# Tuning an antibody against a NIPSNAP domain-containing protein

The target was a NIPSNAP domain-containing protein from Hyphomicrobiales: MYMRVTTFKVDPARLPELAQRVQDMKRLANVIPGLVSSHVAWRSDGHGTVVGIYESQERATAAVKRIQAMWGVMASLVTEAPRVDAYDVVAPMLAKD

The starting antibody Fv, numbered sequentially along each chain: VH: QVQLQESGPGLVAPSQSLSITCTVSGFSVSRYMFNWVRQPPGKGLEWLGMILWDDGDSYNSALKSRLSISKDNSKSQVFLKMNSLHTDDTARYYCARKKGSKVDYWGQGTTVTVSS VL: DIVLTQSPASLSASVGETVTITCRASGNIGKDLAWYQQKQGKSPQLLVYYTNKRADGVPSRFSGSGSGTQYSLKINSLQPDDFGSYYCQHYYNLPWTFGGGTKLEIK

Predicted complex (target, then binder):
């Protein structure tokens, strides 16, 4: 498992538009091979985070062009370049059934 | 001071390739988006493409098979390449920096003439 | 691809007049519209972004408005320095596109 954490910033006045762009991005995310889970969260001050978990680093590397296309959808909303942190060890904290 | 300066070949023969370099100073290339725009003589502005902070690129739909945009963060340079030139590609070529919703700096542009 | 149609293509006006230039988009662009001014022989300069936000140093006689597919730039009390070409551009979805331009000339 491999995790990408991306932090971004938008103008707080444009948060309703962010919500709409997130809806548009769902289609793009659902076709990424090896993406296990993806969550987008944001605060009222415009700071946000995307957490993507991939089956492997190889899958995440292969997804780079699709990840870039998703940030193309966001390009007009972000106020600065997003920052990416990646983690090659992922430990689930919740027990299954 | 923020500056962008385009450098290109001036005169190019049809069917050849065009390479233009945008040299940037006063800021880190890795933190911004860059656009390439051209203007044929006496005509309007035409968006050619862009490169994002993460090297994601996008192009004018009619030209995409002939265009590529790249950058070198360590040299503070952004590059435009266009293959298979036609005389209709004669234009002034600009690079422009974009931050958030606004393009805030333009280069002076460089003229490229495509002629046999 | 979203096409921007600017009107009029050219316009003659006198100093002190008020003019309006329009930009119609072929689809919704979410207010992600900018206006540029280009004086003859110079690079374009940003006037307005996000429909109605003026760039730094742009006089208040320039104002943008619109929503959905209909946008306009209004120039109150034209000054001699305002003559030149004006372009709208959207940056909503890729690819981005410019309008065809409006040439504003002294009457």
């Amino acid at each position: 498992m491999y995790m990408r954490v991306t932090t971004f910033k938008v103008d707080p006045a444009r948060l309703p538009e962010l919500a709409q762009r997130v809806q548009d991005m769902k289609r793009l995310a659902n076709v990424i091979p090896g993406l296990v889970s993806s969550h987008v969260a944001w605060r009222s001050d415009g700071h946000g985070t995307v957490v993507g978990i991939y089956e492997s680093q190889e899958r995440a590397t292969a997804a780079v062009k699709r990840i870039q296309a998703m940030w193309g959808v966001m390009a007009s909303l972000v106020t600065e370049a997003p920052r990416v942190d990646a983690y090659d060890v992922v430990a689930p904290m919740l027990a299954k059934d | 001071q923020v500056q962008l300066q385009e450098s290109g070949p001036g005169l190019v023969a049809p069917s050849q390739s065009l390479s233009i370099t945008c040299t940037v100073s006063g800021f880190s290339v890795s933190r911004y988006m860059f656009n390439w725009v051209r203007q044929p003589p006496g005509k309007g502005l035409e968006w050619l493409g862009m490169i994002l902070w993460d090297d994601g690129d996008s192009y004018n739909s009619a030209l995409k098979s002939r265009l590529s945009i790249s950058k070198d963060n360590s040299k503070s340079q952004v590059f435009l390449k266009m293959n298979s030139l036609h005389t209709d590609d004669t234009a002034r070529y600009y690079c422009a920096r974009k931050k958030g919703s606004k393009v805030d700096y333009w280069g002076q542009g460089t003229t490229v003439t495509v002629s046999s | 691809d979203i096409v921007l149609t600017q009107s009029p293509a050219s316009l003659s006006a006198s100093v002190g007049e008020t003019v309006t230039i329009t930009c119609r988009a072929s689809g919704n662009i979410g207010k992600d519209l900018a206006w540029y001014q280009q004086k003859q022989g110079k690079s374009p300069q940003l006037l307005v972004y996000y429909t109605n936000k003026r760039a730094d140093g742009v006089p208040s006689r320039f104002s943008g408005s619109g929503s959905g597919t209909q946008y306009s730039l209004k120039i109150n009390s034209l000054q001699p320095d305002d003559f030149g070409s004006y372009y709208c551009q959207h940056y909503y979805n890729l690819p981005w596109t410019f309008g065809g331009g409006t040439k504003l000339e002294i009457k």

All structures and binding effects here are model predictions, not experimental findings.

## Trial 1

Heavy-chain Met33Val/Gly100Trp with light-chain Gly30His appeared to impair predicted binding. In CDR-H3, Trp100 covered the target's Val78 to Ala81 loop and hydrogen-bonded to the Thr79 backbone, where glycine had only grazed the surface. However, the shorter Val33 gave up methionine's packing on target Ala75, and heavy-chain Ser101 lost its hydrogen bond to target Arg14. His30 stayed peripheral. The losses may have outweighed the new packing, and the starting design remained the incumbent.

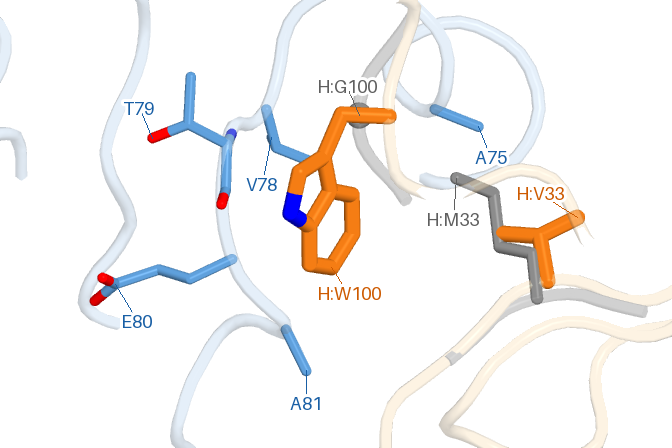
Heavy-chain Gly100Trp and Met33Val near target Ala75 and Val78 to Ala81, with old side chains gray, new ones orange and target residues blue. Only one of the repeated predictions is pictured each time, with dashes for its possible hydrogen bonds; only those that persist from model to model count as bonds in the text.

## Trial 2

For heavy-chain Asp55Asn/Gly56Arg with light-chain Leu94Val, predicted affinity was severely compromised. Asp55 and Gly56 in CDR-H2 had brushed target Gln68, while Leu94 in CDR-L3 had rested on target Gly72. The variant could not be placed reliably on the target, so its contacts offered no explanation. It was discarded.

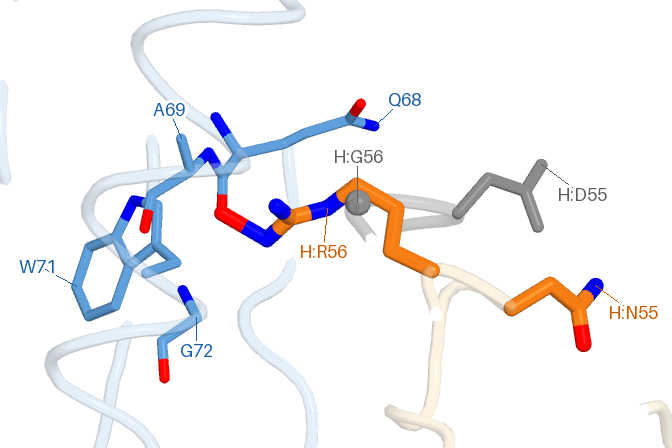
Heavy-chain Gly56Arg and Asp55Asn with target Gln68, Ala69, Trp71 and Gly72.

## Trial 3

Heavy-chain Lys99Gln rendered the binder more potent in the predictions. Both side chains at this CDR-H3 position made only glancing contact with target Thr79, so contacts did not explain the gain. Removing a positive charge may have helped against a surface bearing several arginines. This variant became the incumbent.

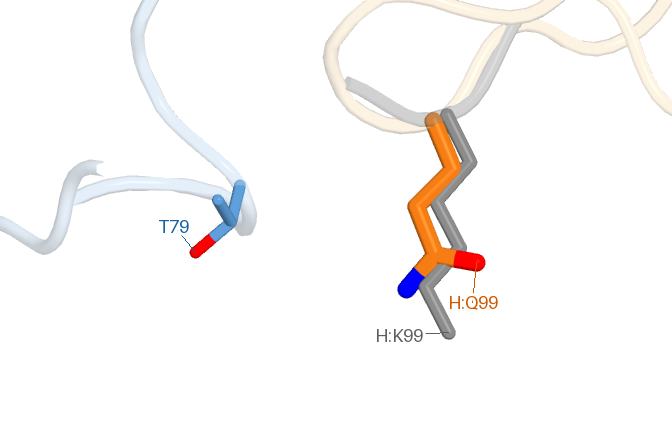
Heavy-chain Lys99Gln beside target Thr79.

## Trial 4

The binder with heavy-chain Ser58Phe/Gly100Ser and light-chain Lys31Ser was expected to bind more avidly than the incumbent. In CDR-H2, Phe58 lay against target Ala69 and Gly72, which serine had not reached; such small helix residues leave room for a flat ring. Ser100 added a hydrogen bond to the target's Val78 backbone and packed on Thr79, although heavy-chain Ser101 lost its bonds to target Arg14 and Ser76. Light-chain position 31 had no lasting contact either way. Credit could not be divided, and all three mutations were kept.

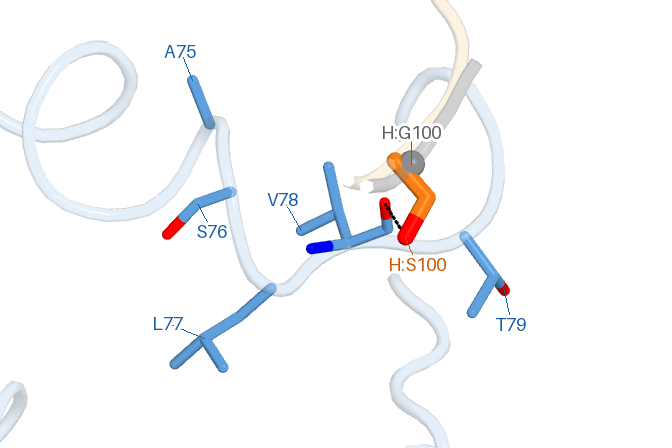
Heavy-chain Gly100Ser with target Ala75 to Thr79.

## Trial 5

In the modelling, heavy-chain Phe58Leu/Ser100Asp with light-chain Tyr50His appeared to compromise binding badly. Leu58 held target Ala69 but lost Gly72. Asp100 lost the bond to the target's Val78 backbone, plausibly because a carboxylate cannot donate a hydrogen bond as serine does. In CDR-L2, His50 still leaned on target Arg14 but lacked tyrosine's bond to Glu17. A new salt bridge from heavy-chain Lys102 to target Asp11 did not rescue the variant, and the incumbent stayed.

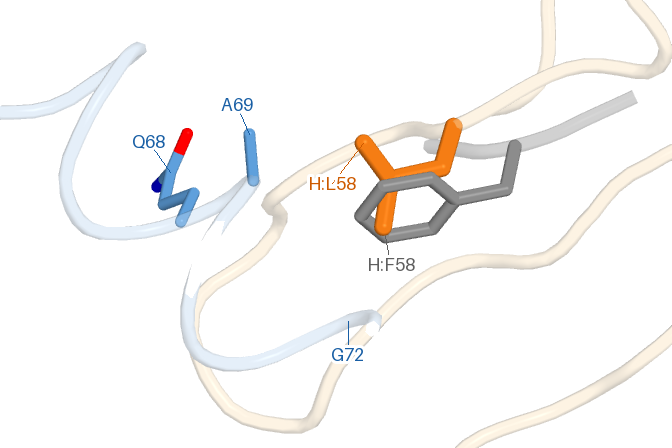
Heavy-chain Phe58Leu with target Gln68, Ala69 and Gly72.

## Trial 6

Heavy-chain Arg31Glu/Asp55Gly with light-chain Trp96Tyr appeared to improve predicted binding. Arg31 in CDR-H1 had packed on target Ala81 and Arg83 and bonded to the Ala81 backbone, but at the price of placing two positive charges together. Glu31 gave up those contacts and removed the likely repulsion. Position 55 stayed marginal.

In CDR-L3, Tyr96 hydrogen-bonded to target Ser76, whereas tryptophan had only skimmed Ala75. Heavy-chain Lys98 and Ser100 also bonded to Ser76, and Lys98 packed on Ala75. Charge relief and this polar network may together have outweighed two heavy-chain losses: Trp53's packing on target Trp71 and Asp54's backbone bond to target Gln68. All three mutations were carried forward.

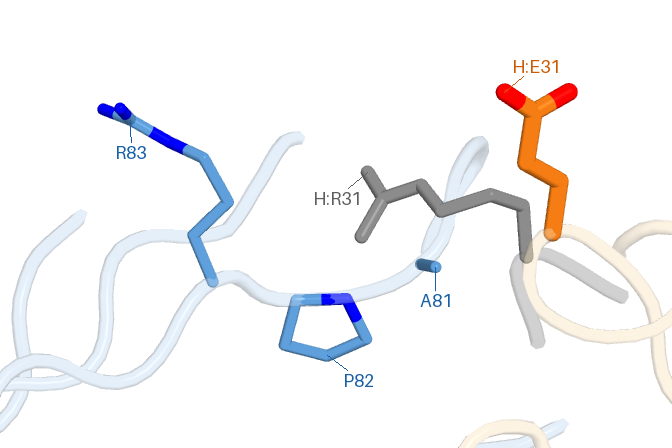
Heavy-chain Arg31Glu with target Ala81, Pro82 and Arg83.

## Trial 7

With heavy-chain Ser30Tyr/Phe58Gln/Ser101His, computed affinity fell sharply. In the incumbent, Ser101 bonded to target Arg14 and to the Ser76 backbone; the larger histidine merely packed on Arg14. Polar Gln58 lost the ring's packing on the target helix, and Tyr30 stayed at the edge. Heavy-chain Asp57's salt bridge to target Lys65 also disappeared, as did Lys98's contacts with Ala75 and Ser76. The incumbent was retained.

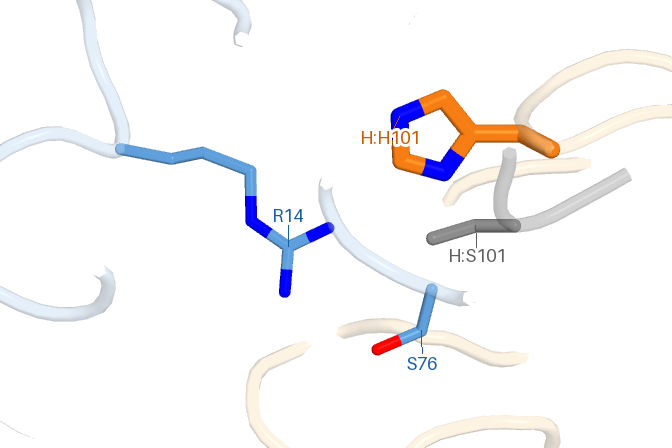
Heavy-chain Ser101His with target Arg14 and Ser76.

## Trial 8

Heavy-chain Ser100Val with light-chain Leu94Trp/Tyr96Phe made the modelled binder far less potent. Val100 packed on target Val78 and Thr79 but lost serine's bonds to the Ser76 and Val78 backbone. Phe96 lost tyrosine's bond to Ser76, and heavy-chain Lys98 let go of it too. Trp94 extended the packing from target Gly72 to Val73. Extra hydrophobic contact seemed a poor exchange for two hydroxyls, and the mutations were dropped.

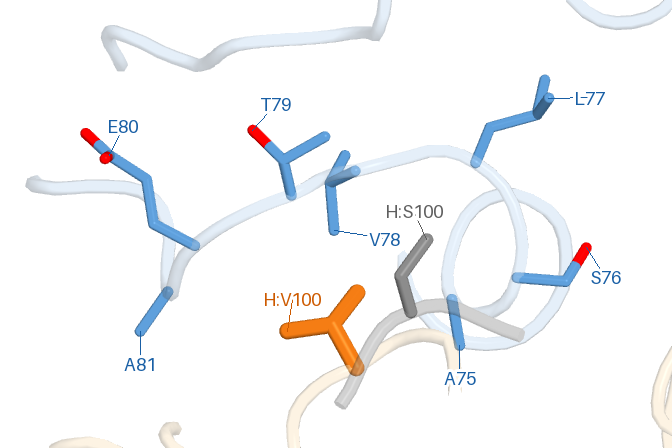
Heavy-chain Ser100Val with target Ala75 to Ala81.

## Trial 9

The binder with heavy-chain Phe58Tyr/Ser100Glu and light-chain Asp32Glu was predicted to bind much less avidly than the incumbent. Glu100 formed a salt bridge with target Arg14, but approached the like-charged Asp11 and lost serine's backbone bonds. Tyr58 traded packing on target Ala69 for a bond to the Gln68 backbone. In CDR-L1, Glu32 kept the salt bridges to target Arg14 and Arg21 and added a bond to Ser76. Heavy-chain Lys98 and Ser101 both lost bonds to Ser76, suggesting that CDR-H3 had been unseated. The incumbent stood.

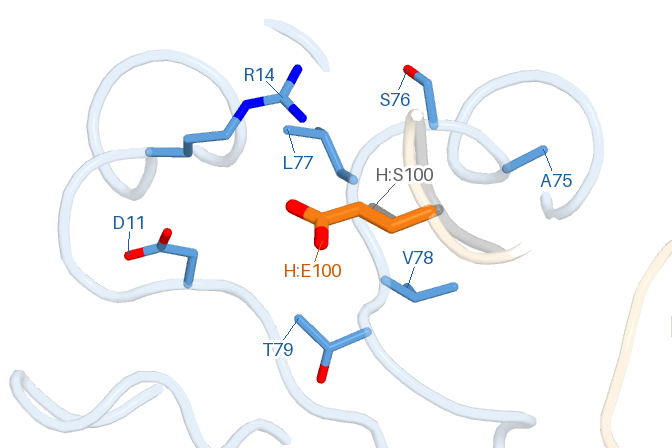
Heavy-chain Ser100Glu with target Asp11, Arg14 and Ala75 to Thr79.

## Trial 10

According to the predictions, light-chain Gly30Lys/Tyr92Phe/Tyr96Pro compromised binding. Phe92 preserved the bond to target Arg21, which came from the binder's backbone and needed no hydroxyl. Lys30 found no stable partner. Pro96 lost the bond to target Ser76, and light-chain Asp32 lost its salt bridge to Arg21. Those losses offered a plausible explanation, and none of the mutations was kept.

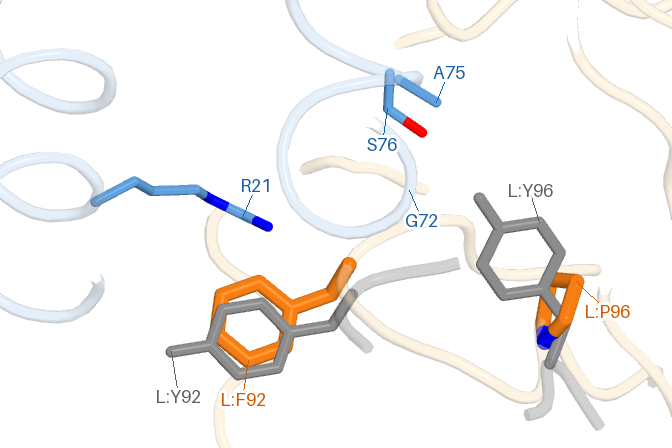
Light-chain Tyr92Phe and Tyr96Pro with target Arg21, Gly72, Ala75 and Ser76.

## Trial 11

Heavy-chain Trp53Tyr/Asp54Leu/Gly55Asn appeared to weaken modelled binding. Tyr53 retained tryptophan's packing on target Val78, Ala81 and Pro82, adding Glu80 and a bond to the Val78 backbone. Heavy-chain Ser100 lost its own bond to that backbone, so the two hydroxyls may have competed. Leu54 touched target Pro82 instead of Gln68, Asn55 remained marginal, and heavy-chain Lys98 came off target Ala75. The contacts did not clearly account for the decline. The incumbent stayed.

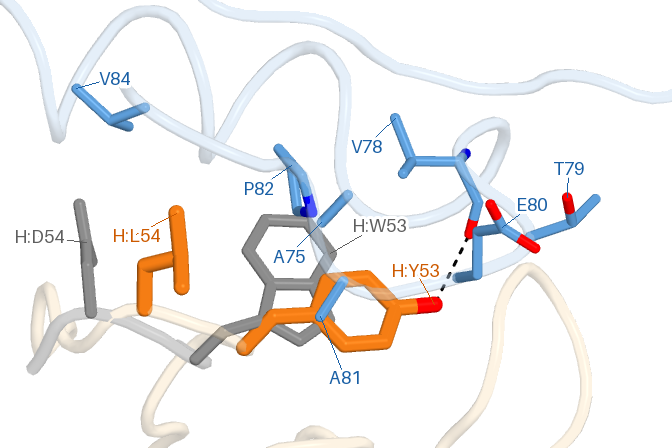
Heavy-chain Trp53Tyr and Asp54Leu with target Ala75, Val78 to Pro82, and Val84.

## Trial 12

For heavy-chain Met33Ile/Leu52Met/Ser100His, predicted affinity was compromised. Branched Ile33 hardly reached target Ala75, where methionine had packed. Met52 kept target Trp71 but swapped Gly72 for Ala75. His100 rested on target Thr79 without serine's backbone bonds, and heavy-chain Lys98 and Gln99 lost their bonds to target Ser76 and Thr79, respectively. A bulky residue at position 100 again seemed to disturb its neighbours, and the variant was set aside.

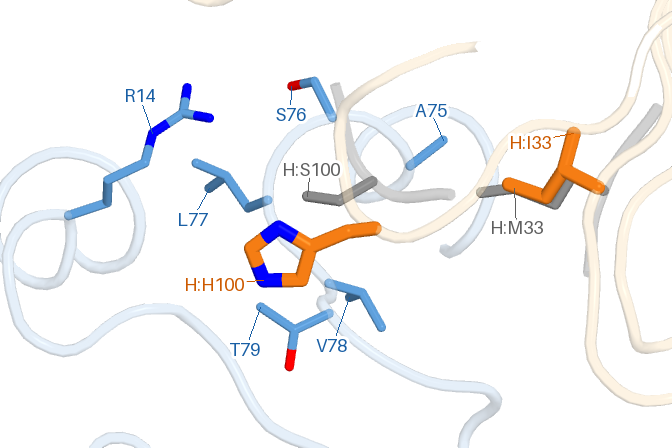
Heavy-chain Ser100His and Met33Ile with target Arg14 and Ala75 to Thr79.

## Trial 13

Heavy-chain Gly56Asp/Ser101Asn with light-chain Tyr92Val rendered the binder far less potent in the predictions. Asp56 gained packing and a hydrogen bond with target Gln68, but nearby heavy-chain Asp57 lost its salt bridge to target Lys65. Asn101 kept the backbone-to-backbone bond with target Ser76 while losing serine's other bonds, to Ser76 and Arg14. Val92 lost the backbone bond to target Arg21, hinting that an aromatic side chain helped position this loop. The incumbent was unchanged.

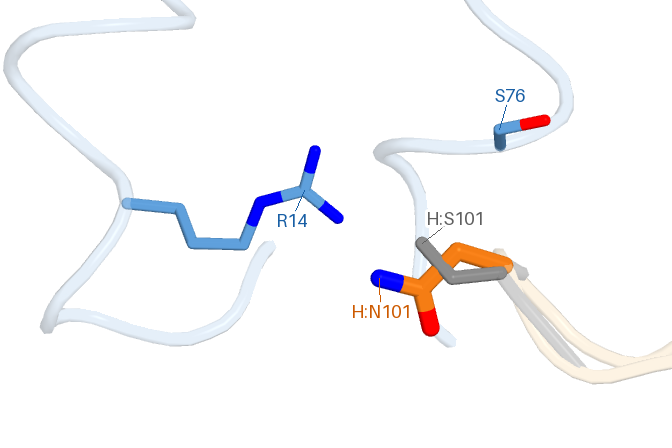
Heavy-chain Ser101Asn with target Arg14 and Ser76.

## Trial 14

The binder with heavy-chain Leu52Val and light-chain Tyr50Asp/Tyr91Leu was expected to bind less avidly than the incumbent. Val52 seemed too short to maintain leucine's packing on target Trp71 and Gly72. Asp50 made a salt bridge with target Arg14 but surrendered tyrosine's packing there and its bond to Glu17. Leu91 replaced ring packing on target Ser76 with a backbone bond. Heavy-chain Ser100 and Ser101 each lost a bond to the target backbone, and the mutations were dropped.

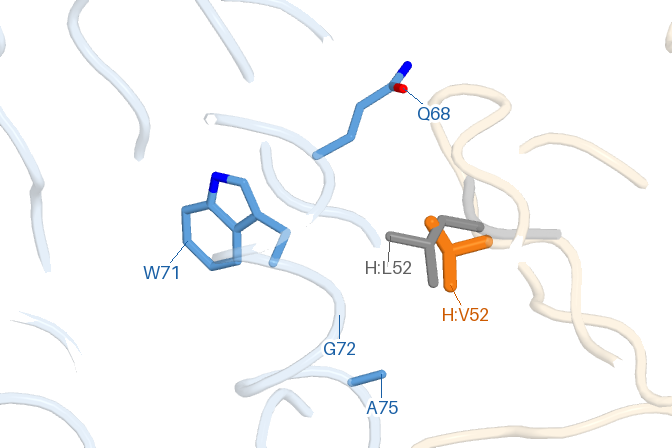
Heavy-chain Leu52Val with target Gln68, Trp71, Gly72 and Ala75.

## Trial 15

In the modelling, heavy-chain Trp53Val/Phe58Leu/Ser101Leu appeared to damage binding severely. No trustworthy complex emerged, so new contacts could not be read. The mutations removed the rings covering the target's Val78 to Pro82 loop and its Ala69/Gly72 patch, along with the serine linking target Arg14 and Ser76. Any of these could have mattered, and the incumbent stayed.

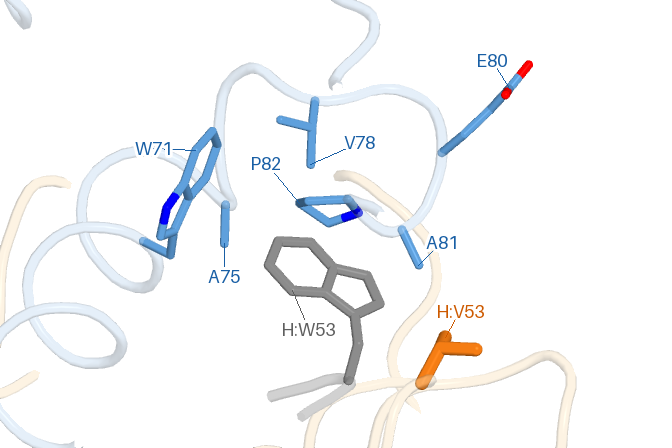
Heavy-chain Trp53Val with target Trp71, Ala75, Val78 and Glu80 to Pro82.

## The final design

The best design came from trial 6 and carried heavy-chain Arg31Glu/Asp55Gly/Ser58Phe/Lys99Gln/Gly100Ser with light-chain Lys31Ser/Trp96Tyr. It was predicted to bind far better than the starting antibody, through a confidently modelled interface.

Its sequences were: VH: QVQLQESGPGLVAPSQSLSITCTVSGFSVSEYMFNWVRQPPGKGLEWLGMILWDGGDFYNSALKSRLSISKDNSKSQVFLKMNSLHTDDTARYYCARKQSSKVDYWGQGTTVTVSS VL: DIVLTQSPASLSASVGETVTITCRASGNIGSDLAWYQQKQGKSPQLLVYYTNKRADGVPSRFSGSGSGTQYSLKINSLQPDDFGSYYCQHYYNLPYTFGGGTKLEIK

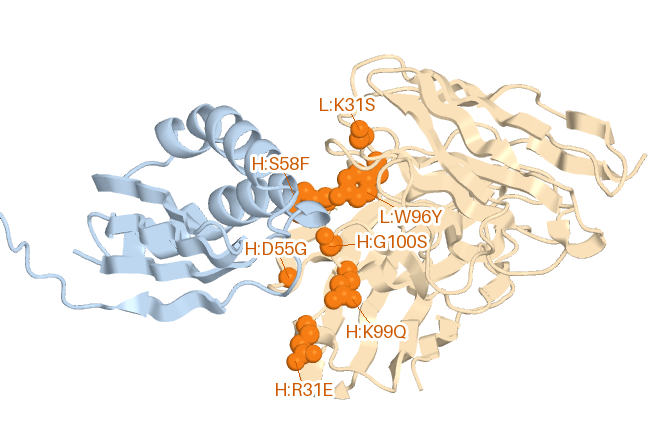
The whole final complex, with the target pale blue, the binder pale orange and side chains that differ from the start as orange spheres.

## What this target wants

The predictions favored small hydrogen-bond donors around target Ser76 and the Val78 to Thr79 backbone. Heavy-chain Ser100 and Ser101 filled that role, supported by heavy-chain Lys98 and Gln99 and the hydroxyl of light-chain Tyr96.

On the target helix, they favored nonpolar packing from heavy-chain Met33 on Ala75, Leu52 on Trp71 and Gly72, and Phe58 on Ala69 and Gly72, joined by light-chain Leu94. Heavy-chain Trp53 supplied a broad ring for target Val78, Ala81 and Pro82.

Complementary charges completed the modelled interface, with light-chain Asp32 facing target Arg14 and Arg21, and heavy-chain Asp57 facing target Lys65. Light-chain Tyr50 spanned target Arg14 and Glu17, while light-chain Tyr91 and Tyr92 contacted Ser76 and Arg21, respectively.

The predictions argued against larger or acidic replacements for the two CDR-H3 serines, shorter hydrophobic side chains on the helix, loss of the light-chain Tyr96 hydroxyl, and positive charge at heavy-chain 99 or beside target Arg83. Only Lys99Gln was tested alone, so the other preferences remain inferences from combined mutations.